Mutating a nanobody against an Actinomycetes cobalamin-dependent protein

The target was a cobalamin-dependent protein from Actinomycetes, possibly a single domain of it: MSPRRVVLVELARETTATHVARLLRDAGVEVVHAGYLESAEQIVRTVEQEDPDVVGLLGGPPPRGLREALGDVEVAAIGDKTPEEAAEMLAGVRTHTRHTPSDRAR

The starting nanobody, numbered sequentially along its chain: QVQLVESGGGLVQSGDSLRLSCTASGRSLKGYRVGWYRQAPGKRRELVADIIGTIITRYADSVKGRFTISRDNTKDTVYLQMNSLKPEDTAVYYCNARAIKGREEYWGKGTQVTVSS

Folding the sequences together gives this model.
Amino acid sequence: MSPRRVVLVELARETTATHVARLLRDAGVEVVHAGYLESAEQIVRTVEQEDPDVVGLLGGPPPRGLREALGDVEVAAIGDKTPEEAAEMLAGVRTHTRHTPSDRAR
Amino acid sequence: QVQLVESGGGLVQSGDSLRLSCTASGRSLKGYRVGWYRQAPGKRRELVADIIGTIITRYADSVKGRFTISRDNTKDTVYLQMNSLKPEDTAVYYCNARAIKGREEYWGKGTQVTVSS
């Protein structure tokens, strides 16, 4: 069984991505730190190359059309979460599952 | 397995329009980069246009402003509207679908487009 693989994308030039990447790697997650990307096309190309389980977006909302384009690949915008909260979400290790009924649709 | 079927090719005159269609069978093309490549005799196959989802498009410089790629609501058919056709657009046009996740890739058999002066 392969480790979980996360692609981290920065949508702004300064983000907490380095800290989040370290926390994920410490938790045994494979992390591709894609850095700053400007467009949905660049993000999709990275996903095509890396074949991740989830794309983490830091520093902004998903570019228009990204979620539709990626199909079954999970897209997570971390918003105002702390690095620790973002890492926990992206790692998918959470087992206390029922925060809301709709969380399972992700 | 996905089979891609092109249609809409033919012989037209310079300045005319054609609309190519690419229809997938077997499964939806949701989650695929779908597009058109063309190959003229003695030349390398080149990207013409592709689309991801319904709005993320890419075009070769030689066709920008003349060709439009689109995808129907079901995402089972991708269209290439070719306006203001020129003799240099003469080629076999191939539909291609490449999965965003994984390594699946499919090609159609191609449809001939011939533009006479």
């Amino acid at each position: 069984m392969s480790p979980r693989r996360v692609v981290l994308v920065e949508l702004a030039r300064e983000t907490t991505a380095t800290h989040v990447a370290r926390l994920l790697r410490d938790a045994g997650v494979e992390v591709v730190h894609a850095g700053y990307l400007e467009s949905a096309e660049q993000i999709v190309r990275t996903v095509e190359q890396e074949d991740p389980d989830v794309v983490g977006l830091l520093g902004g909302p998903p570019p228009r059309g990204l979620r539709e384009a990626l199909g079954d690949v999970e897209v997570a915008a971390i918003g105002d979460k702390t690095p620790e909260e973002a890492a926990e979400m992206l790692a998918g290790v959470r087992t206390h599952t029922r925060h809301t009924p709709s969380d399972r649709a992700r | 397995q996905v089979q891609l079927v092109e249609s809409g090719g033919g012989l037209v005159q310079s300045g005319d329009s054609l609309r190519l269609s690419c229809t997938a069978s077997g499964r939806s093309l949701k989650g695929y980069r779908v597009g058109w490549y063309r190959q003229a005799p003695g030349k390398r196959r080149e990207l013409v246009a592709d689309i991801i989802g319904t709005i993320i498009t890419r075009y070769a410089d030689s066709v920008k402003g003349r060709f439009t790629i689109s995808r129907d609501n079901t995402k089972d058919t991708v269209y290439l509207q070719m306006n203001s056709l020129k003799p240099e657009d003469t080629a076999v046009y191939y539909c291609n679908a490449r999965a965003i996740k994984g390594r699946e890739e499919y090609w159609g058999k191609g449809t001939q487009v011939t533009v006479s002066s």

Every structure here, and every gain, loss or tie, was computed rather than measured.

Candidate 1. Carrying K30R in CDR1 and I100V in CDR3, the binder was predicted to bind better than the starting design. K30 had made no steady contact, and R30 only grazed target G71. V100, a methylene smaller than isoleucine, kept the packing against V44, V47 and E48 on a target helix. Binder I56 also picked up target G65, and binder K101 packed against target D51. Neither mutation could be credited alone, and both went into the working design.

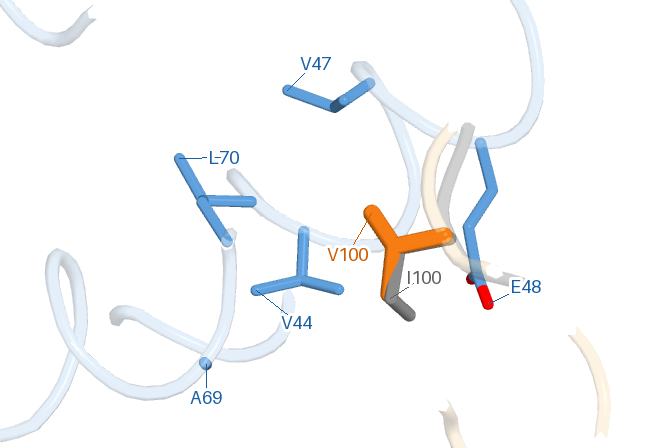
I100V near target V44, V47 and E48, with the old side chain in gray, the new one in orange and target residues in blue. Dashes in these pictures mark polar contacts in a single prediction; only those that persist from model to model count as bonds in the text.

Candidate 2. Adding R33P in CDR1 was expected to make binding far weaker. R33 had formed salt bridges with target E41 and E48, and the variant could not be placed on the target with confidence. Proline removes the positive charge and restricts the backbone, and either effect could have been responsible. R33 stayed.

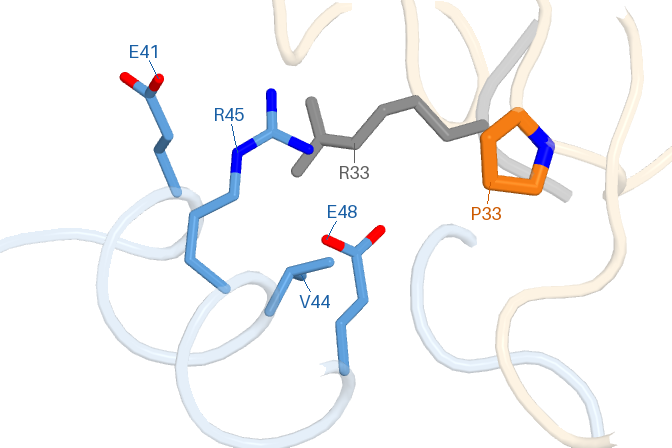
R33P with target E41, V44, R45 and E48.

Candidate 3. With K101R in CDR3, the binder was expected to bind less tightly. The lysine had made a salt bridge to target D51, hydrogen-bonded to the backbone of D51 and P52, and packed on D51 and V73. Arginine bridged to target D51 and D53 and still touched V73, but the backbone hydrogen bonds disappeared, as did binder V100's contact with target V47. Its broad, flat tip probably fitted this loop less well than lysine's compact amine, so K101 was kept.

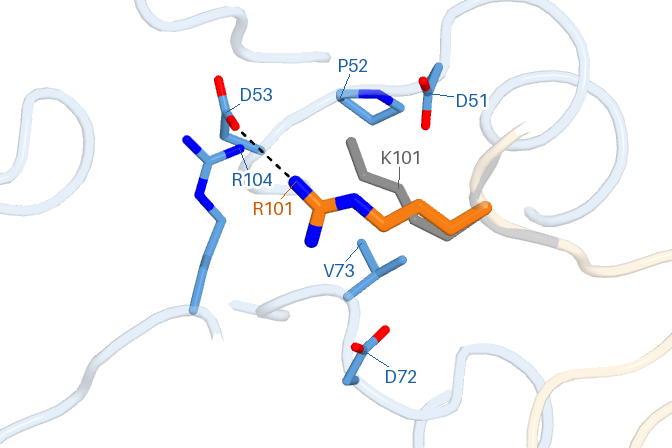
K101R near target D51, P52, D53 and V73.

Candidate 4. A quick look at R58D in CDR2 suggested that it helped predicted binding. R58 had sat close to target R45, positive against positive, whereas aspartate formed a salt bridge with it. Trading repulsion for attraction plausibly outweighed the loss of binder I56's contact with target G65. D58 joined the working design.

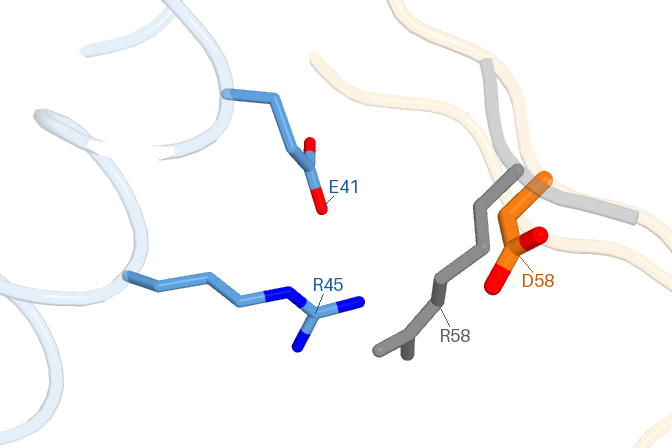
R58D beside target E41 and R45.

Candidate 5. The variant with R30Y and K101V was predicted to associate with the target less readily than the working design. In that design's model, R30 packed on target G71, hydrogen-bonded to its backbone and formed a salt bridge with D72. Tyrosine packed on target E68 instead. V101 touched target D51 and V73 but could not replace lysine's polar bonds. Binder T54 also lost its hold on target E68, while binder G31 and I56 gained contacts with target A69 and V44, respectively. Losing either positive charge could have mattered, and both mutations were dropped.

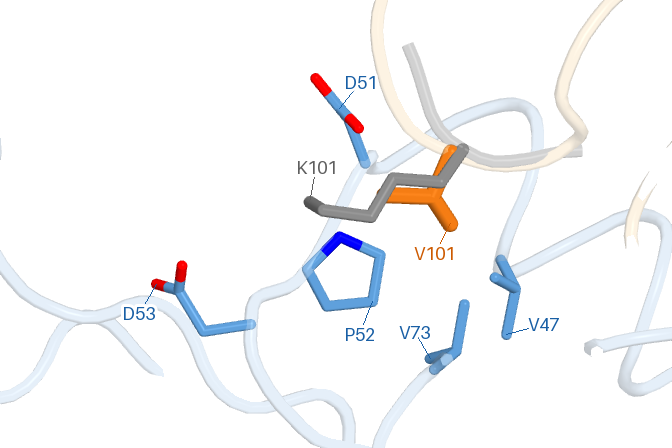
K101V among target V47, D51, P52 and V73.

Candidate 6. Carrying G53I and I56V, both in CDR2, the binder was severely impaired in predicted binding, and no reliable pose emerged. G53 had lain in light contact with target E68 and A69, while I56 packed on target A40 and E41. A branched side chain in place of glycine may have crowded the interface or strained the loop, but the shorter valine could also have contributed. Neither was kept.

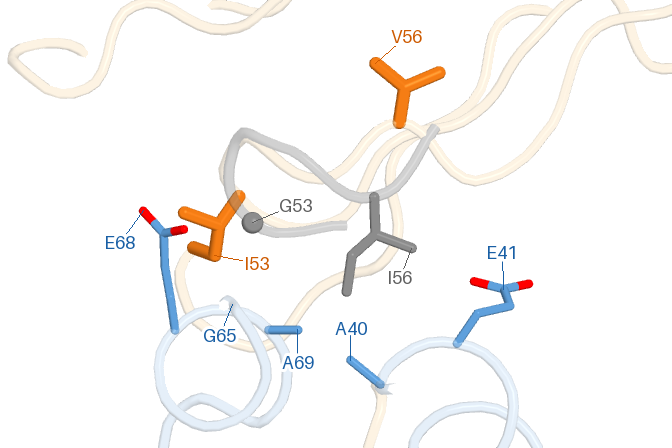
G53I and I56V laid onto the earlier design's pose, near target A40, E41, E68 and A69.

Candidate 7. Adding T54S in CDR2 was expected to make little difference to binding. Serine preserved the backbone and side-chain hydrogen bonds to target E68 and gave up only threonine's packing against it. This suggested that the methyl group was dispensable as long as the hydrogen bonds survived. The working design retained T54.

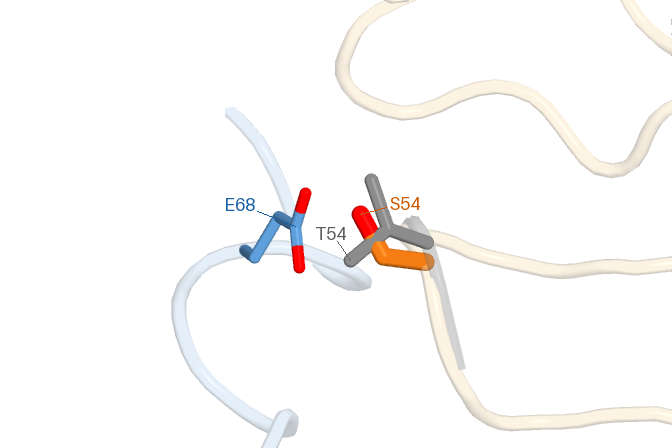
T54S next to target E68.

Candidate 8. With V100H, the binder was expected to bind far less tightly. Valine had rested against target V44, V47 and E48, and the histidine variant had no dependable pose. A larger, polar ring was probably a poor match for a largely nonpolar patch that had accommodated both isoleucine and valine. V100 remained.

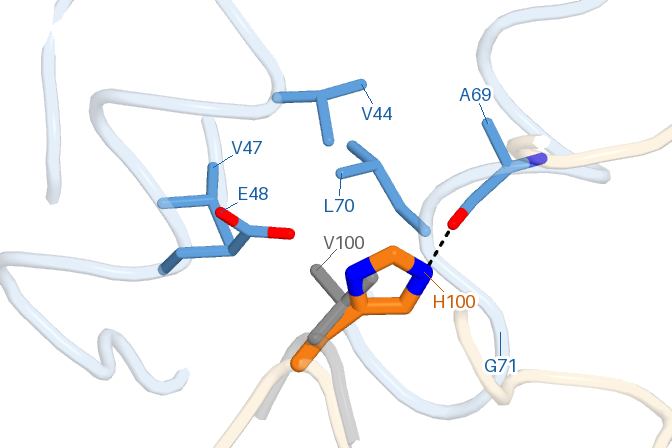
V100H with target V44, V47, E48 and L70.

Candidate 9. A quick check of K101I indicated that it badly hurt predicted binding. The lysine had supplied a salt bridge to target D51, a hydrogen bond to the P52 backbone and packing on V73. Isoleucine, uncharged and branched near the backbone, could offer neither polar bond, and the complex could not be modelled confidently. Nothing in the contacts explained why it fared worse than the earlier variant containing V101. It was discarded.

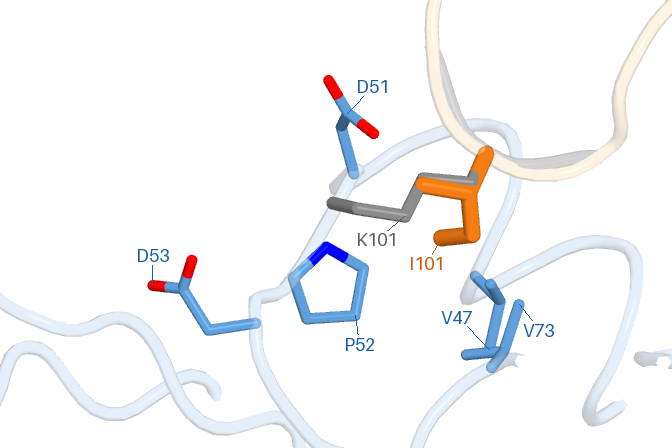
K101I near target D51, P52 and V73.

Candidate 10. The G102E variant, changed in CDR3, was predicted to engage the target less readily. G102 had hydrogen-bonded through its backbone to target D51, whereas glutamate hardly touched that residue. Glycine's flexibility may have permitted the bond, and an acidic side chain near an aspartate was probably unhelpful too. G102 stayed.

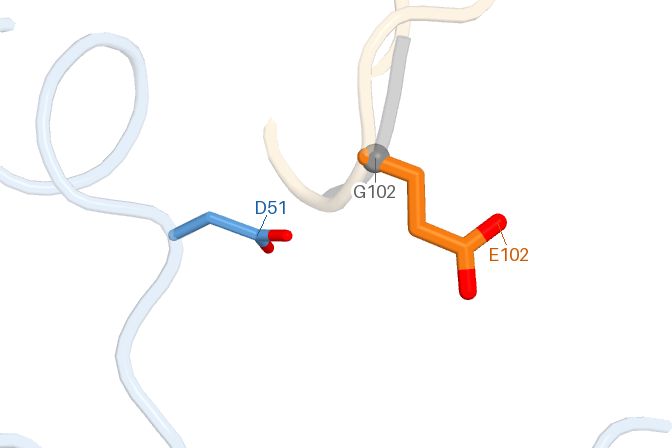
G102E beside target D51, with the old binder laid onto the new pose.

Candidate 11. Carrying I52Y and D58P in CDR2, the binder was impaired in predicted binding. I52 had packed on target V44 and A69. Tyrosine kept V44 and hydrogen-bonded to target E48 but lost A69, while proline gave up the salt bridge to target R45. Binder I55 gained packing on target A40 and E41, and binder T54 lost target E68 altogether. The loop appeared to have shifted, whether from the bulky ring, the rigid proline or both, and the pair was set aside.

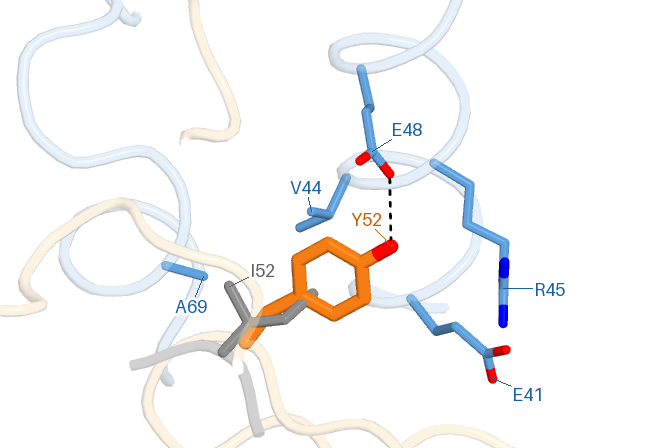
I52Y with target V44, E48 and A69.

Candidate 12. Adding I52A was expected to make binding much tighter. Alanine only brushed target V44 and A69, where isoleucine had packed, but binder V100 now reached target L70 as well. One reading was that isoleucine had been too bulky, and trimming it let CDR3 settle against the target. Counting only the mutated residue's own contacts would have pointed the other way. A52 entered the working design.

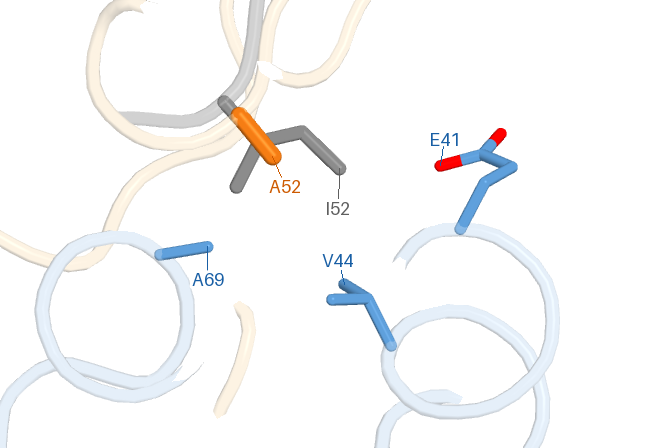
I52A near target E41, V44 and A69.

Candidate 13. With R33S in CDR1 and I55V in CDR2, the binder was expected to bind less tightly. R33 had bridged target E41 and E48 and packed on R45 and E48, despite sharing R45's charge. Serine managed only a hydrogen bond to E48. V55 largely lost isoleucine's packing on target R64 and G65. Binder R98 picked up a salt bridge to target E48, and binder A52 and D58 gained some packing, but binder R30 lost target G71 and D72, and binder V100 lost target V44. Either shortened side chain could have caused the decline, and neither was retained.

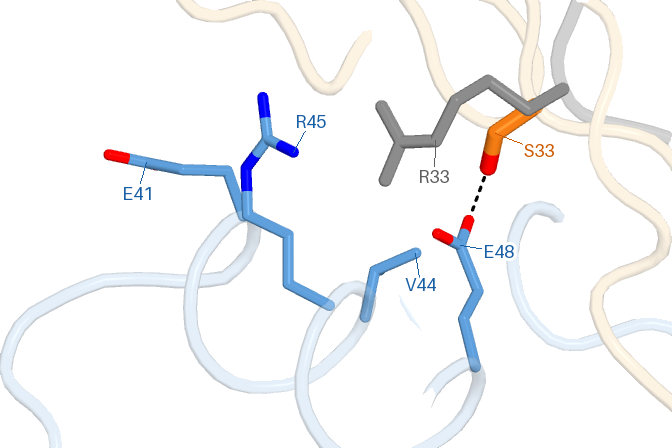
R33S with target E41, R45 and E48.

Candidate 14. A quick pass on K101F showed a heavy loss in predicted binding, with no trustworthy pose. In the working design, K101's only steady contact by then was packing on target V73, yet a hydrophobic ring could not stand in for it. Lysine's slim shape, or its charge near the target's acidic loops, probably mattered more than that contact implied. K101 stayed.

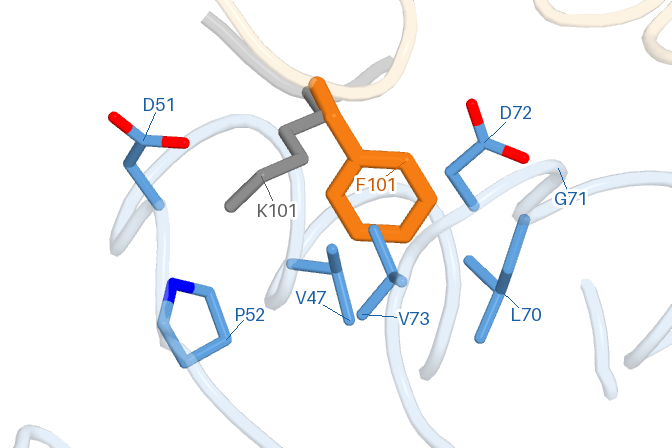
K101F laid onto the earlier design's pose, near target D51, P52 and V73.

Candidate 15. The R30S variant was predicted to associate less readily than the working design. Arginine had packed on target G71 and formed a salt bridge with D72, while serine made no lasting contact. A new hydrogen bond from binder R103 to the backbone of target Q49 evidently did not compensate. Arginine's reach and charge both seemed useful at this loop, so it was kept.

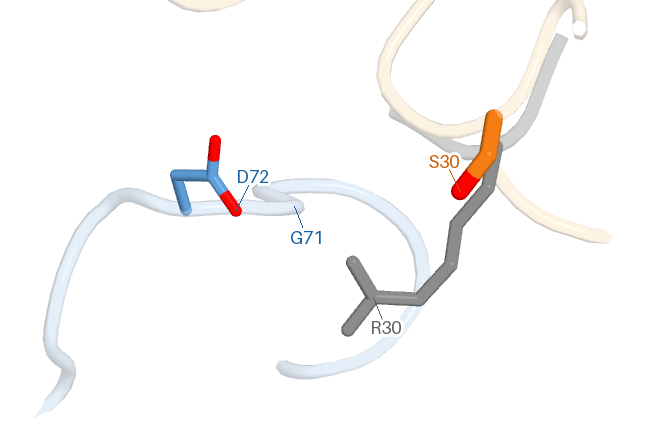
R30S near target G71 and D72.

Candidate 16. Carrying D58R, the binder was essentially unchanged in predicted binding, although this reversed an earlier gain. Aspartate had bridged to target R45 while lying near the like-charged E41. Arginine did the opposite, bridging to and packing on E41 while lying near R45. With both charges nearby, each residue apparently got a partner at the price of some repulsion. The original R58 had lacked that E41 bridge, which may explain why the swap mattered in the earlier background. D58 remained.

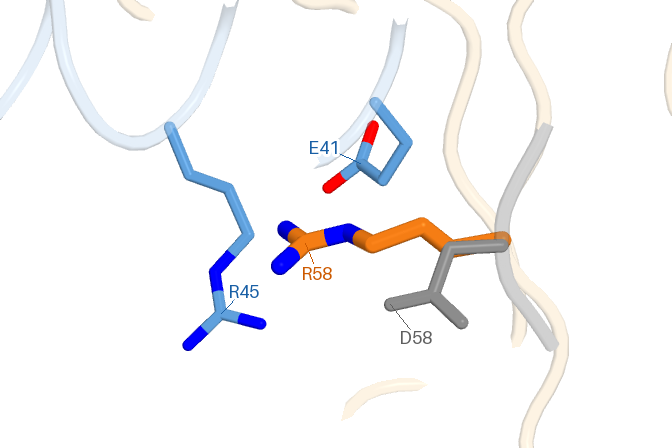
D58R beside target E41 and R45.

Candidate 17. Adding A52Q and V100Y was expected to make binding far weaker, and the variant had no convincing pose. A52 had only skimmed target V44 and A69, while V100 packed on target V44, V47, E48 and L70. Both mutations put larger, more polar side chains near V44. Crowding would fit the results for I52A and V100H, though the two effects could not be separated here. Both were dropped.

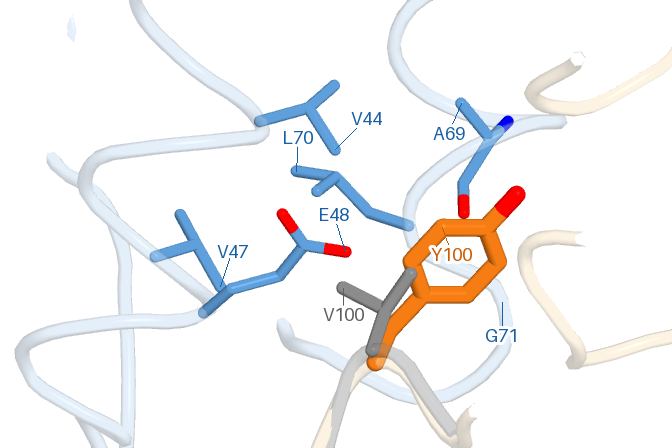
V100Y laid onto the earlier design's pose, near target V44, V47, E48 and L70.

The best design overall was candidate 12, carrying K30R, I52A, R58D and I100V. Its interface was modelled with confidence, and it was predicted to bind far better than the starting nanobody: QVQLVESGGGLVQSGDSLRLSCTASGRSLRGYRVGWYRQAPGKRRELVADIAGTIITDYADSVKGRFTISRDNTKDTVYLQMNSLKPEDTAVYYCNARAVKGREEYWGKGTQVTVSS

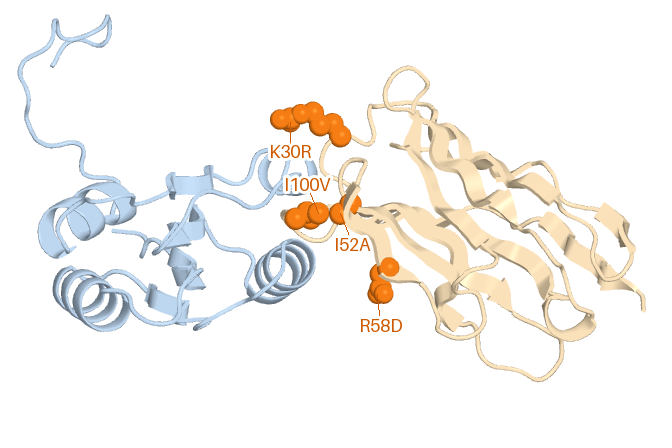
The final complex, with the target in pale blue, the binder in pale orange and the side chains that differ from the start as orange spheres.

For this target, the predictions favored a compact aliphatic side chain at binder position 100, against target V44, V47 and L70, together with a small one at binder position 52. Around that patch they favored positive charges facing the target's acids: binder R33 at target E41 and E48, binder R30 at target D72, and lysine specifically at binder position 101, near target D51 and V73. Binder D50 and D58 both paired with target R45, although position 58 accepted either charge in the final background.

The models also favored a small hydroxyl side chain at binder position 54 for target E68, and glycine at 102 for the backbone bond to target D51. Binder I55 and I56 supplied packing on target R64, G65, A40 and E41, but neither was changed alone. The predictions argued against proline at binder position 33, serine at 30, glutamate at 102, and arginine or hydrophobic replacements at 101. They also disfavored histidine at 100 and, less certainly because the mutations came in pairs, tyrosine there or added bulk at 52 and 53.